The target is a protein chain labelled UDP-glucose, possibly one domain of a larger protein; the sequence resembles the start of the enzyme UDP-glucose dehydrogenase.

Target sequence: MAPVQVKKICCIGAGYVGGPTCAVIALKCPDIQVTIVDLNQARVDAWNSPDFALPIYEPGLVDVVKEARGRNLFFSTDVDKGIQEADLIFVSVNTPTKKSGVGAGLLLT

The binder is an antibody Fv, a heavy-chain variable domain paired with a light-chain one.

Starting design: VH: DVQLQESGPGLVKPSQSLSLTCTVTGYSKIDEYNSNWIRQFPGNELEWMGYISLLGRIYYNPSLKSRISITRDTSKNQFFLQLNPVTTEDTATYYCARESGEIPGLAYWGQGTLVTVSA VL: DIKMTQSPSLMSASPGEKVTMTCSASSSLSVVYWYQQKPRSSPKPWIYLTSNLVSGVPARFSGSGSGTSYSLTISSMEAEDAATYYCQQGQSFPDTFGAGTKLEIK

The predicted pose of the binder on its target:
Amino acid sequence: MAPVQVKKICCIGAGYVGGPTCAVIALKCPDIQVTIVDLNQARVDAWNSPDFALPIYEPGLVDVVKEARGRNLFFSTDVDKGIQEADLIFVSVNTPTKKSGVGAGLLLT
Amino acid sequence: DVQLQESGPGLVKPSQSLSLTCTVTGYSKIDEYNSNWIRQFPGNELEWMGYISLLGRIYYNPSLKSRISITRDTSKNQFFLQLNPVTTEDTATYYCARESGEIPGLAYWGQGTLVTVSA
Amino acid sequence: DIKMTQSPSLMSASPGEKVTMTCSASSSLSVVYWYQQKPRSSPKPWIYLTSNLVSGVPARFSGSGSGTSYSLTISSMEAEDAATYYCQQGQSFPDTFGAGTKLEIK
Repeated sequence: MAPVQVKKICCIGAGYVGGPTCAVIALKCPDIQVTIVDLNQARVDAWNSPDFALPIYEPGLVDVVKEARGRNLFFSTDVDKGIQEADLIFVSVNTPTKKSGVGAGLLLT
Repeated sequence: DVQLQESGPGLVKPSQSLSLTCTVTGYSKIDEYNSNWIRQFPGNELEWMGYISLLGRIYYNPSLKSRISITRDTSKNQFFLQLNPVTTEDTATYYCARESGEIPGLAYWGQGTLVTVSA
Repeated sequence: DIKMTQSPSLMSASPGEKVTMTCSASSSLSVVYWYQQKPRSSPKPWIYLTSNLVSGVPARFSGSGSGTSYSLTISSMEAEDAATYYCQQGQSFPDTFGAGTKLEIK
């Protein structure tokens, strides 16, 4: 079995964990296209804001988004397209069970 | 308004080094957005040469990797291209271009400077 | 490298005509960018993220597409629209441009 070359990652969940984590993946891996998908349109709009009014504050996060967004980092509400096009899927929002990826909720206190 | 201006010699001999400077003005710092070099050949083909990111990360077109260097001086608000050695096939108009978070892609372009490589 | 193929390489249109030019990618893309260039001038950003007009671009322009197929459309040609248009991808290293579509006014 030949190893799979990961060229496209879909990150499901643009919340407190998924957004920053997957944005840093895009920064560190410029040859990989990272699409972060979330059904919440207002959250996606905030990640896409021209003035970088991001929905989450993390030190240095704005600079990460400035470097990668529009190049290899994208935020979208089209979850089905993101999944269909991905070689690897990170799930950061929904399953306390069985899925790879980062668990949501630890940072929501 | 943000303005970019290329400067450097217009004529370079084969086997020598091409050095260009991009000066950015208009109340914008080069460490705020990614800074790119693009060239346009006499047949109008555009080639992305590489960029230096706002964070100082550097990426080159593999076709140029052994010959290209991109650097910056944030205190002078300038970034630089060096291509060494050059051949006549490097004759082109050289542009610096800067990205903007407001308009992703190559939002601001300099006027361009023609560099002729000729014996 | 992702090859960007523009078609046609040259076209003409009369004032008021609808103009459509295409940009094909050798691999699936998320977005493309379009630039307008007139003689003796640098390229100008024109359409970003496939379909968004840069501020100051006339509303008769539109961009569309997905996957490997993208287009730029002018709903009603004007003389000032005569230029060369380039598409570009910046998501897969290295960035690449199409060879351009030269649009002339009849």

Residues are numbered sequentially along each chain, not by an antibody scheme. All structures here are computed, and every change in binding is a prediction, not a measurement.

In its modelled pose, the starting design sits over a patch of the target built from L27, K28 and P30, the 50s loop with P50 and F52, the helical residues D63, K66 and E67, and the loop from R69 to N72. The heavy-chain covers most of it. In CDR-H1, N34 hydrogen-bonds to the backbone of E67 and N36 to R71. In CDR-H2, Y51 packs against R71, S53 hydrogen-bonds to E67, L54 lies over D63, K66 and E67, L55 reaches L27 and D63, and R57 sits near K28, a like charge. In CDR-H3, E99 forms a salt bridge with R71, and the backbone of G101 hydrogen-bonds to R69. The light-chain holds the other edge: S30 and V31 rest on F74, Y33 hydrogen-bonds to the backbone of G70, G90 and Q91 make backbone hydrogen bonds to R71 and Q33, and D95 forms a second salt bridge with R71.

Each candidate below is built on the incumbent, the best design so far, and is compared with it.

## Heavy-chain G101F

The first candidate changes CDR-H3, where heavy-chain G101 gives a backbone hydrogen bond to R69. The swap puts a large aromatic ring where there was no side chain.

My guess is that G101F weakens the predicted binding. The modelled F101 packs on F52 and K66, but the bond to R69 goes, as does the light-chain G90 bond to R71. Perhaps the ring's bulk disturbs a close-fitting loop. The starting design remains the incumbent.

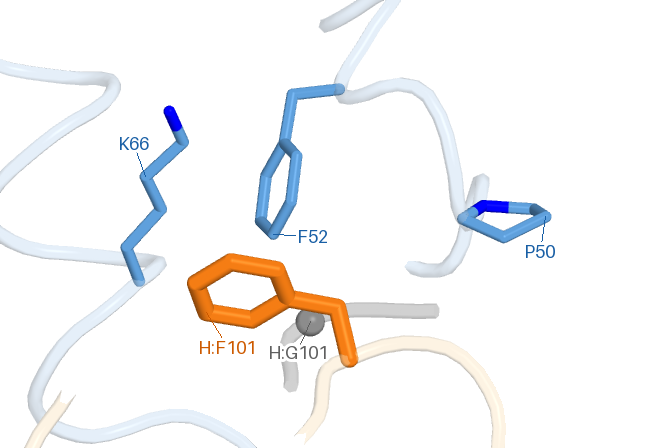
Heavy-chain G101F, with the old side chain in gray, the new one in orange and target residues P50, F52 and K66 in blue. Only one of the repeated predictions is pictured each time, with dashes for its possible hydrogen bonds; the text counts only contacts that most of the models share.

## Heavy-chain S53I with light-chain Y33E

Heavy-chain S53, in CDR-H2, hydrogen-bonds to E67 and packs on it. Light-chain Y33, in CDR-L1, hydrogen-bonds to the backbone of G70. The candidate replaces the first with a greasy side chain and the second with an acidic one.

The S53I and Y33E variant is predicted to show far weaker binding than the incumbent, which stays. The model does not place either new residue reliably, so no new contacts can be read. Isoleucine cannot hydrogen-bond to E67 through its side chain, which may contribute, but the two swaps are not separated.

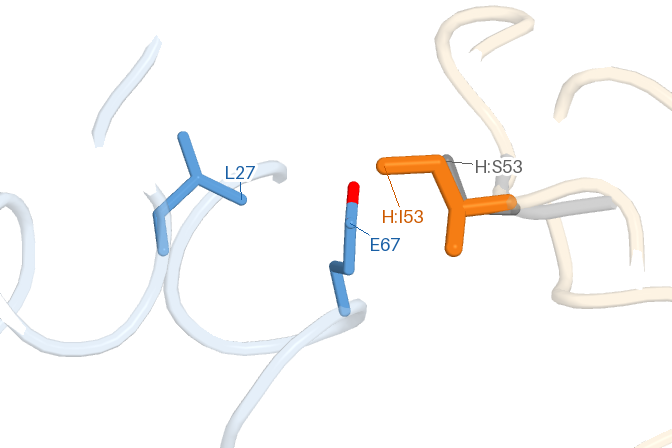
Heavy-chain S53I laid onto the earlier design's pose, near target residues L27 and E67.

## Heavy-chain Y51N with light-chain S92D

Heavy-chain Y51, in CDR-H2, packs on R71. Light-chain S92, in CDR-L3, has no steady contact with the target. The swaps bring in a small polar residue and a negative charge.

With Y51N and S92D, this binder is predicted to grip the target much worse, and the incumbent stands. Neither new side chain settles into a trustworthy position. Asparagine offers less surface than tyrosine to cover R71, a possible reason, though S92D may share the blame.

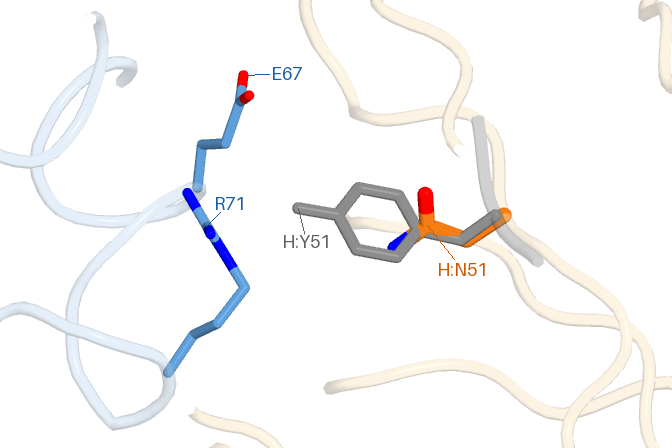
Heavy-chain Y51N, near target residues E67 and R71.

## Heavy-chain I30V

Heavy-chain I30 lies in CDR-H1 and makes no steady contact with the target. The swap to valine trims one nonpolar side chain to a slightly smaller one.

I30V: a better binder, by prediction, and the new incumbent. V30 does not touch the target either. Elsewhere, heavy-chain R57 now packs on E67, and light-chain S28 hydrogen-bonds to K8. How so mild a change would produce these shifts is not evident from the contacts.

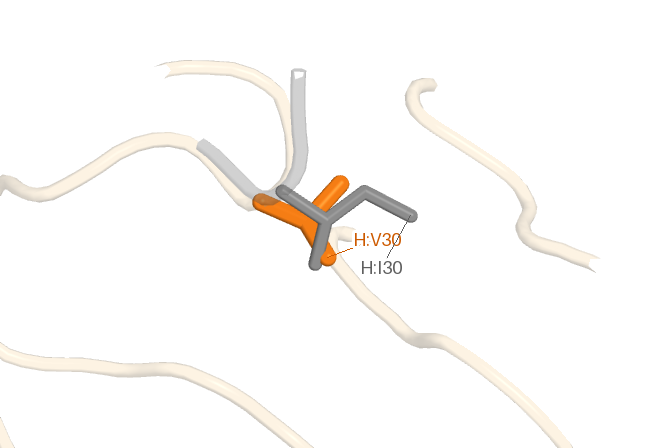
Heavy-chain I30V, with no target residue close enough to be drawn.

## Heavy-chain G101N with light-chain L49Y

Starting now from the I30V design, this candidate returns to G101, which only grazes P50, F52 and R69 in this pose. Light-chain L49, in CDR-L2, makes similarly faint contact with G70 and F74.

Logged G101N and L49Y. Affinity for the target: predicted to worsen greatly, so the I30V design stays. N101 packs on F52 and Y49 on G70, yet heavy-chain Y33 loses its packing on F52, and G90 its bond to R71. The larger side chains may be pushing established contacts aside; which swap matters more is unknown.

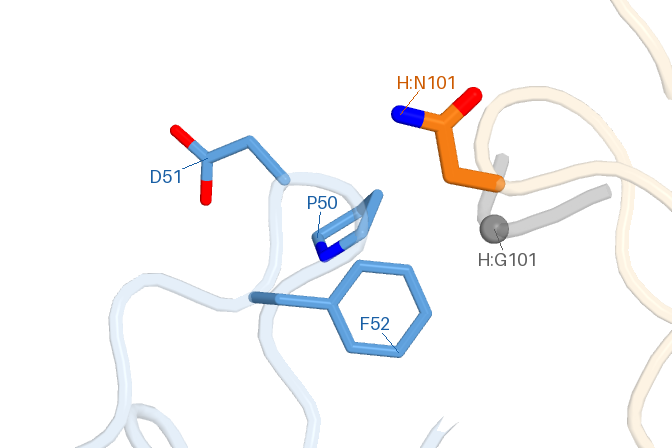
Heavy-chain G101N, near target residues P50, D51 and F52.

## Heavy-chain L55V with heavy-chain R57I

Both positions are in CDR-H2. L55 packs on L27 and D63. R57 packs on L27 and E67 and forms a salt bridge with E67, while still sitting close to the like-charged K28. The swaps shorten one nonpolar residue and remove a positive charge.

My guess is that L55V with R57I severely weakens the predicted binding; the incumbent is kept. The new residues have no dependable modelled placement. Isoleucine cannot replace the salt bridge to E67, a likely part of the loss, but the pair alone cannot prove it.

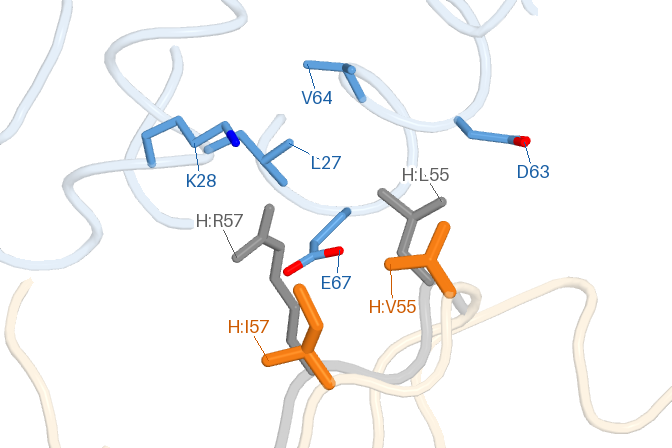
Heavy-chain L55V and R57I laid onto the earlier design's pose, near target residues L27, K28, D63, V64 and E67.

## Heavy-chain L55F

Here L55 changes alone, from a leucine resting on L27 and D63 to a larger, aromatic phenylalanine.

The L55F variant is predicted to show weaker binding than the incumbent, which is unchanged. F55 keeps L27 and D63 and adds V64 and E67, so wider contact does not bring a better prediction. Meanwhile R57 gives up its packing on E67 and hydrogen-bonds to the backbone of L27. The bulkier ring may be displacing its neighbor.

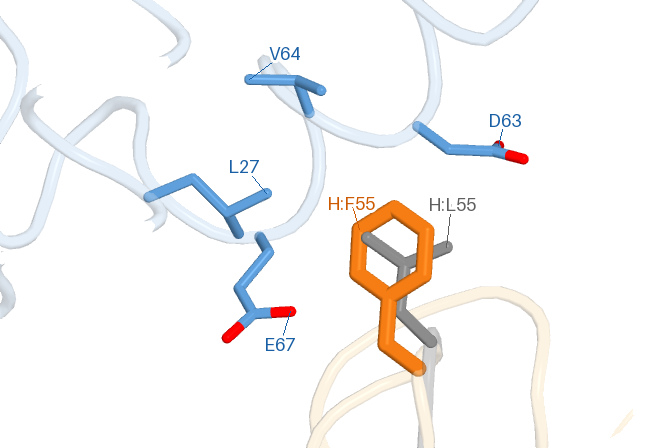
Heavy-chain L55F, near target residues L27, D63, V64 and E67.

## Heavy-chain R57L

This candidate isolates R57, the residue that packs on L27 and E67 and pairs its charge with E67. Leucine keeps some nonpolar bulk but carries no charge.

With R57L, this binder is predicted to grip the target far worse, and the incumbent holds. The model gives no reliable position for L57. The plainest inference is that the lost salt bridge to E67 costs more than is gained by removing a positive charge from beside K28.

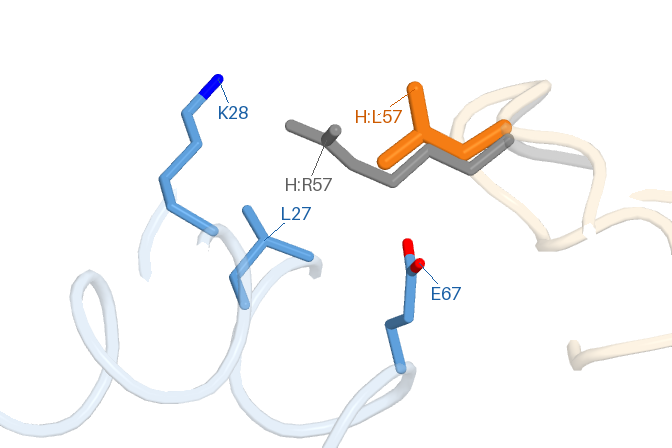
Heavy-chain R57L, near target residues L27, K28 and E67.

## Heavy-chain Y33D with heavy-chain N34S

These neighbors lie in CDR-H1. Y33 packs on F52 and K66, and N34 hydrogen-bonds to the backbone of E67. The swaps exchange an aromatic ring for a small acid and shorten a polar side chain.

Y33D with N34S: a much worse binder, by prediction, and not carried forward. The contacts of D33 and S34 cannot be read with confidence. Aspartate has no ring to lay against F52, which may outweigh any attraction to K66. The part played by N34S stays open.

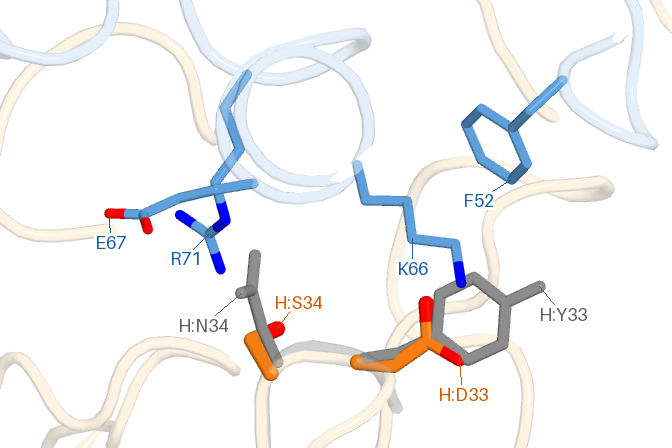
Heavy-chain Y33D and N34S laid onto the earlier design's pose, near target residues F52, K66, E67 and R71.

## Heavy-chain L54S with heavy-chain R57L

L54, in CDR-H2, spreads over D63, K66 and E67. Here it becomes a small polar serine, while R57, with its salt bridge to E67, again becomes leucine.

Logged L54S and R57L. Affinity for the target: predicted to worsen greatly, leaving the I30V design in place. Neither new side chain has a pose worth interpreting. Because R57L alone already gives a large predicted loss, this result says little about L54.

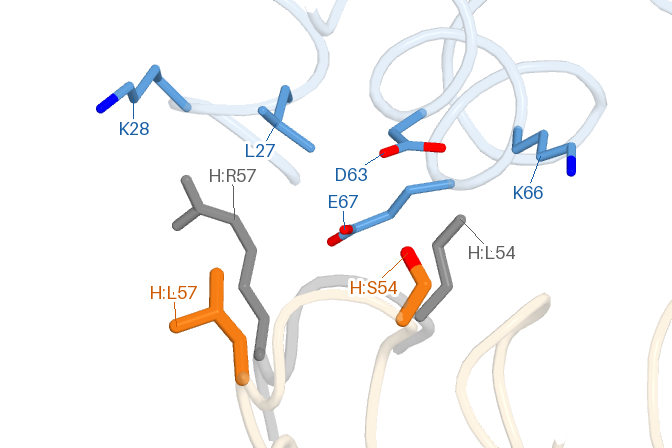
Heavy-chain L54S and R57L laid onto the earlier design's pose, near target residues L27, K28, D63, K66 and E67.

## Light-chain S30A with light-chain G90I

Both swaps are on the light-chain. S30, in CDR-L1, packs on F74. G90, in CDR-L3, gives a backbone hydrogen bond to R71. Each position becomes more nonpolar.

My guess is that S30A with G90I strengthens the predicted binding, and both swaps join I30V in a new incumbent. A30 still rests on F74. I90 keeps the backbone bond and now packs on R71 too, perhaps shielding the nonpolar part of that long side chain. Heavy-chain Y51 gains a hydrogen bond to R71, while N36 loses its own. The two swaps' shares cannot be divided.

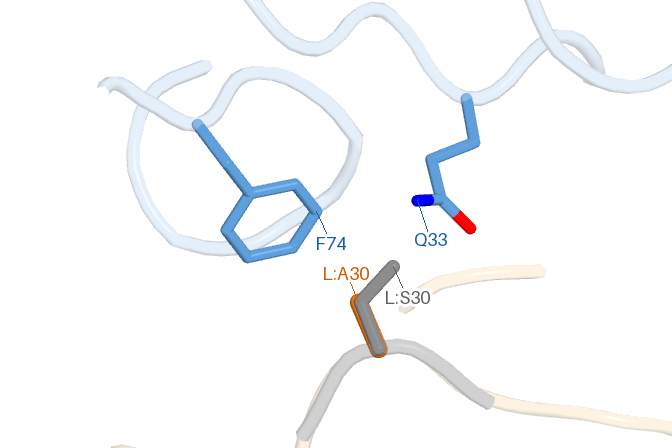
Light-chain S30A, near target residues Q33 and F74.

## Heavy-chain Y51H with light-chain Y33R

Heavy-chain Y51 now both packs on R71 and hydrogen-bonds to it. Light-chain Y33 still hydrogen-bonds to the backbone of G70. The candidate replaces both tyrosines.

The Y51H and Y33R variant is predicted to show far weaker binding than the incumbent, which remains. H51 hardly meets R71, and R33 hardly meets G70. The bond from N34 to the backbone of E67 also disappears. Losing what the two tyrosines held is a reasonable explanation, without saying which matters more.

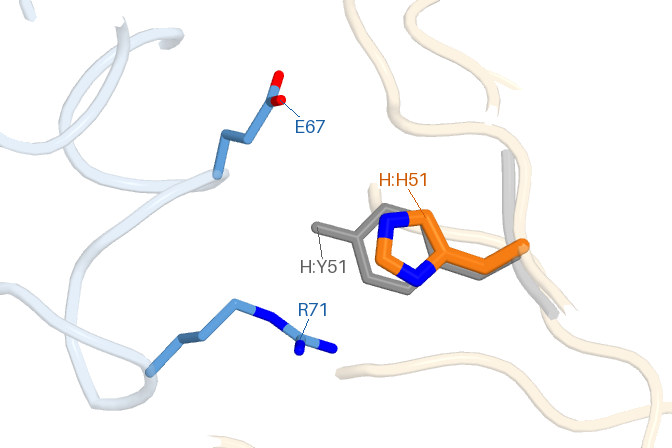
Heavy-chain Y51H, near target residues E67 and R71.

## Heavy-chain Y51M with heavy-chain L106A

Y51 changes again, this time to a long, flexible, nonpolar residue. L106, in CDR-H3, has no steady contact with the target and is cut back to alanine.

With Y51M and L106A, this binder is predicted to grip the target better, and both swaps are carried forward. M51 gives up the hydrogen bond but still packs on R71, and A106 touches nothing on the target. The backbone of heavy-chain E32 gains a hydrogen bond to K66. Methionine's nonpolar length may suit the arginine, though L106A could also contribute.

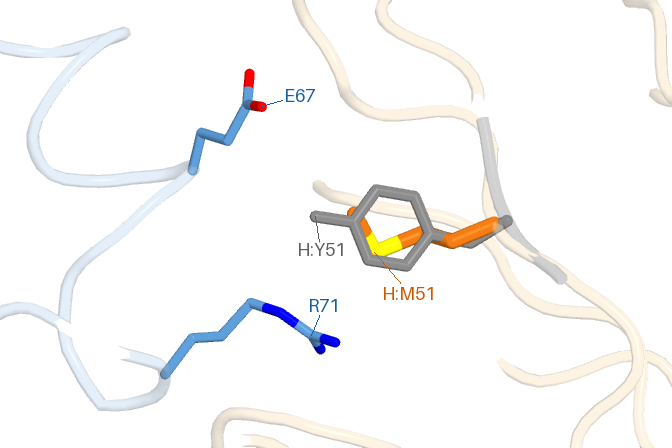
Heavy-chain Y51M, near target residues E67 and R71.

## Light-chain I90N

I90, introduced earlier, packs on R71 and holds it with a backbone hydrogen bond. This candidate tests a polar side chain there on its own.

I90N: a worse binder, by prediction, so isoleucine stays. N90 shows the same two kinds of contact with R71, so the contacts do not explain the drop. Asparagine's polarity may simply make it a poorer cover than isoleucine.

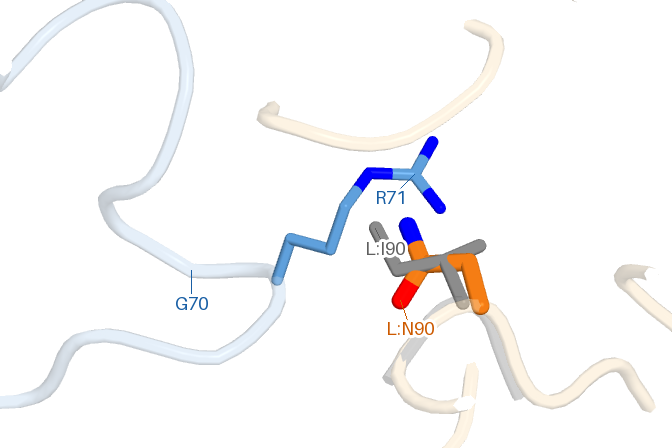
Light-chain I90N, near target residues G70 and R71.

## Light-chain I90Y with light-chain Q91N

I90 again starts from its packing and backbone bond at R71. Its neighbor Q91 hydrogen-bonds to Q33 and packs on it. The swaps are to an aromatic residue and a shorter amide.

Logged I90Y and Q91N. Affinity for the target: predicted to worsen, with the incumbent retained. Y90 keeps both contacts with R71, but N91 leaves Q33 and hydrogen-bonds to the backbone of R71 instead. Heavy-chain M51 and E99 also lose their hold on R71. The shorter N91 may be unable to serve Q33, but the swaps are not separated.

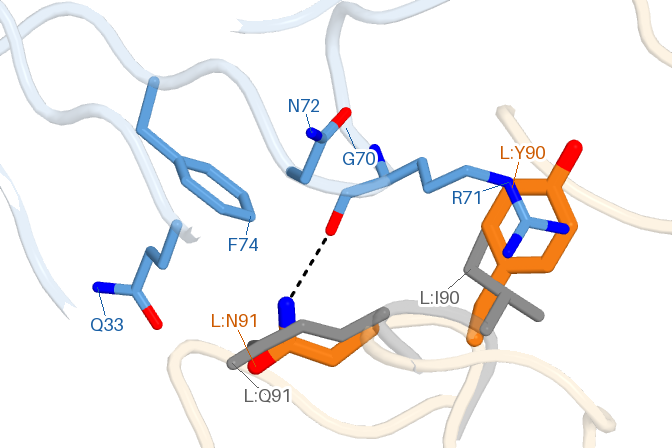
Light-chain I90Y and Q91N, near target residues Q33, G70, R71, N72 and F74.

## Heavy-chain L55V with heavy-chain E99P

L55 packs on L27 and D63, and E99, in CDR-H3, forms a salt bridge with R71. The candidate shortens the first and removes the charge of the second.

My guess is that L55V with E99P leaves the predicted binding about unchanged, so the incumbent is kept. V55 holds D63 but not L27, P99 has no steady contact, and M51 no longer packs on R71. Light-chain D95 may offset the missing charge, since it also pairs with R71 in the starting design.

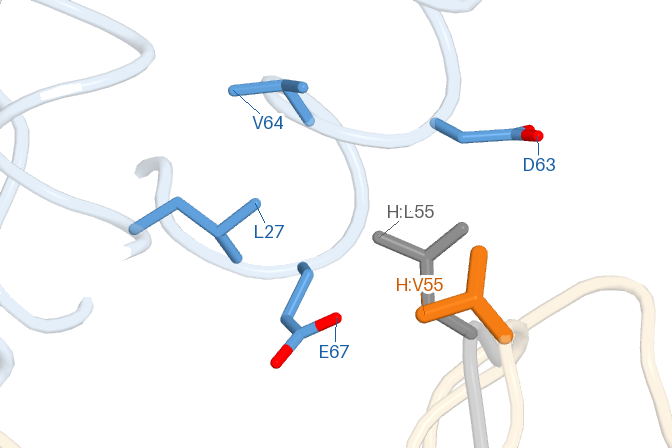
Heavy-chain L55V, near target residues L27, D63, V64 and E67.

## Heavy-chain Y33H

Y33 packs on F52 and K66. Histidine is smaller but still aromatic, and here it is tested alone.

The Y33H variant is predicted to show binding about on par with the incumbent, which keeps its tyrosine. H33 packs on the same two residues. An aromatic ring of either kind seems enough to cover them.

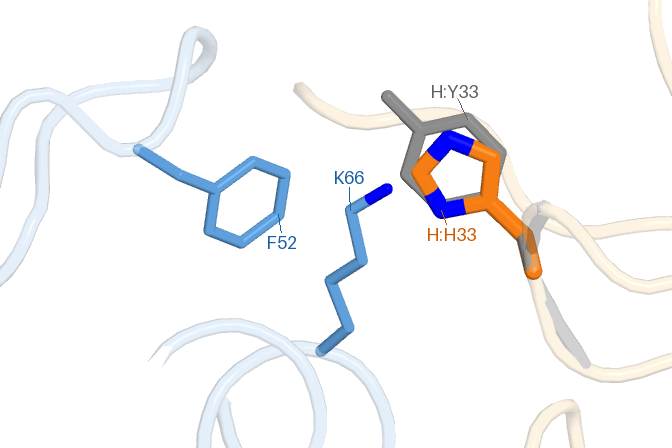
Heavy-chain Y33H, near target residues F52 and K66.

## Heavy-chain S53W with heavy-chain R57Y

S53 hydrogen-bonds to E67, and R57 forms a salt bridge with that same residue. Both become large aromatics.

With S53W and R57Y, this binder is predicted to grip the target far worse, and the swaps are dropped. W53 packs on L27 and E67, but Y57 only brushes K28. E32 and N34 lose their hydrogen bonds, and L55 its packing on L27. Tyrosine's lack of positive charge beside E67 is a likely factor, though S53W is not isolated.

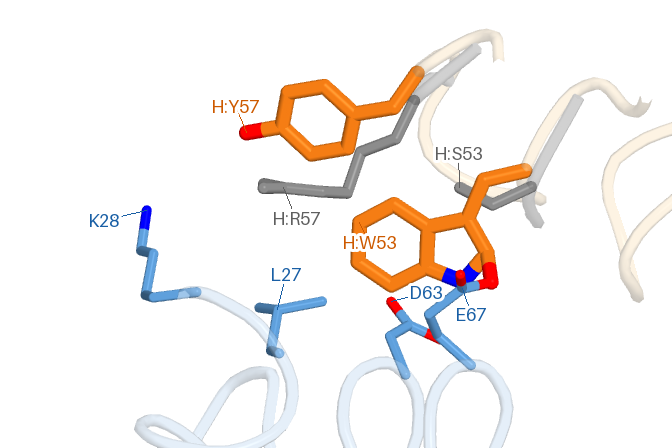
Heavy-chain S53W and R57Y, near target residues L27, K28, D63 and E67.

## The design that remains

The overall best is the candidate that introduced Y51M and L106A. Relative to the start it carries heavy-chain I30V, Y51M and L106A and light-chain S30A and G90I, and it is predicted to bind far better. Its modelled interface is confident.

Final design: VH: DVQLQESGPGLVKPSQSLSLTCTVTGYSKVDEYNSNWIRQFPGNELEWMGMISLLGRIYYNPSLKSRISITRDTSKNQFFLQLNPVTTEDTATYYCARESGEIPGAAYWGQGTLVTVSA VL: DIKMTQSPSLMSASPGEKVTMTCSASSSLAVVYWYQQKPRSSPKPWIYLTSNLVSGVPARFSGSGSGTSYSLTISSMEAEDAATYYCQQIQSFPDTFGAGTKLEIK

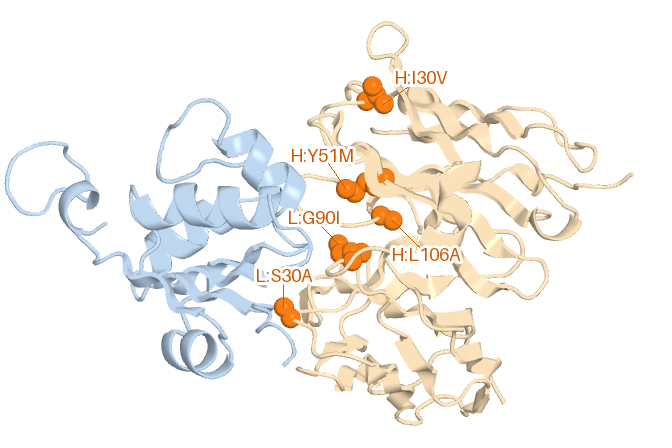
The whole final complex, with the target in pale blue, the binder in pale orange and the side chains that differ from the start as orange spheres.

## What this target wants from a binder

The predictions most clearly favor a positive charge at heavy-chain 57, facing E67. Leucine there is strongly disfavored on its own, and isoleucine and tyrosine fail in pairs. The nearby K28 does not overturn this preference.

R71 favors nonpolar cover. Isoleucine at light-chain 90 is preferred to asparagine, and tyrosine fares worse alongside Q91N. At heavy-chain 51, methionine does well in its pair, while asparagine and histidine do badly in theirs. Acids facing R71 are sensible chemistry, but E99 does not look essential, and D95 is untested.

F52 and K66 favor an aromatic ring at heavy-chain 33: tyrosine and histidine look equivalent, and aspartate does poorly alongside N34S. L27 and D63 favor a mid-sized nonpolar residue at heavy-chain 55. Phenylalanine is too much there, while valine may be tolerated, as its pairing with E99P suggests. Heavy-chain 101 is best left as glycine, since phenylalanine is disfavored alone and asparagine in a pair.

Keeping heavy-chain S53 and light-chain Y33 is prudent, as every replacement tried sits in a failing pair, but neither is proven essential. N34 and L54 are less certain still. Finally, I30V shows that a residue without target contact can matter to the prediction, and that added contact, as with L55F, is no guarantee of a better one.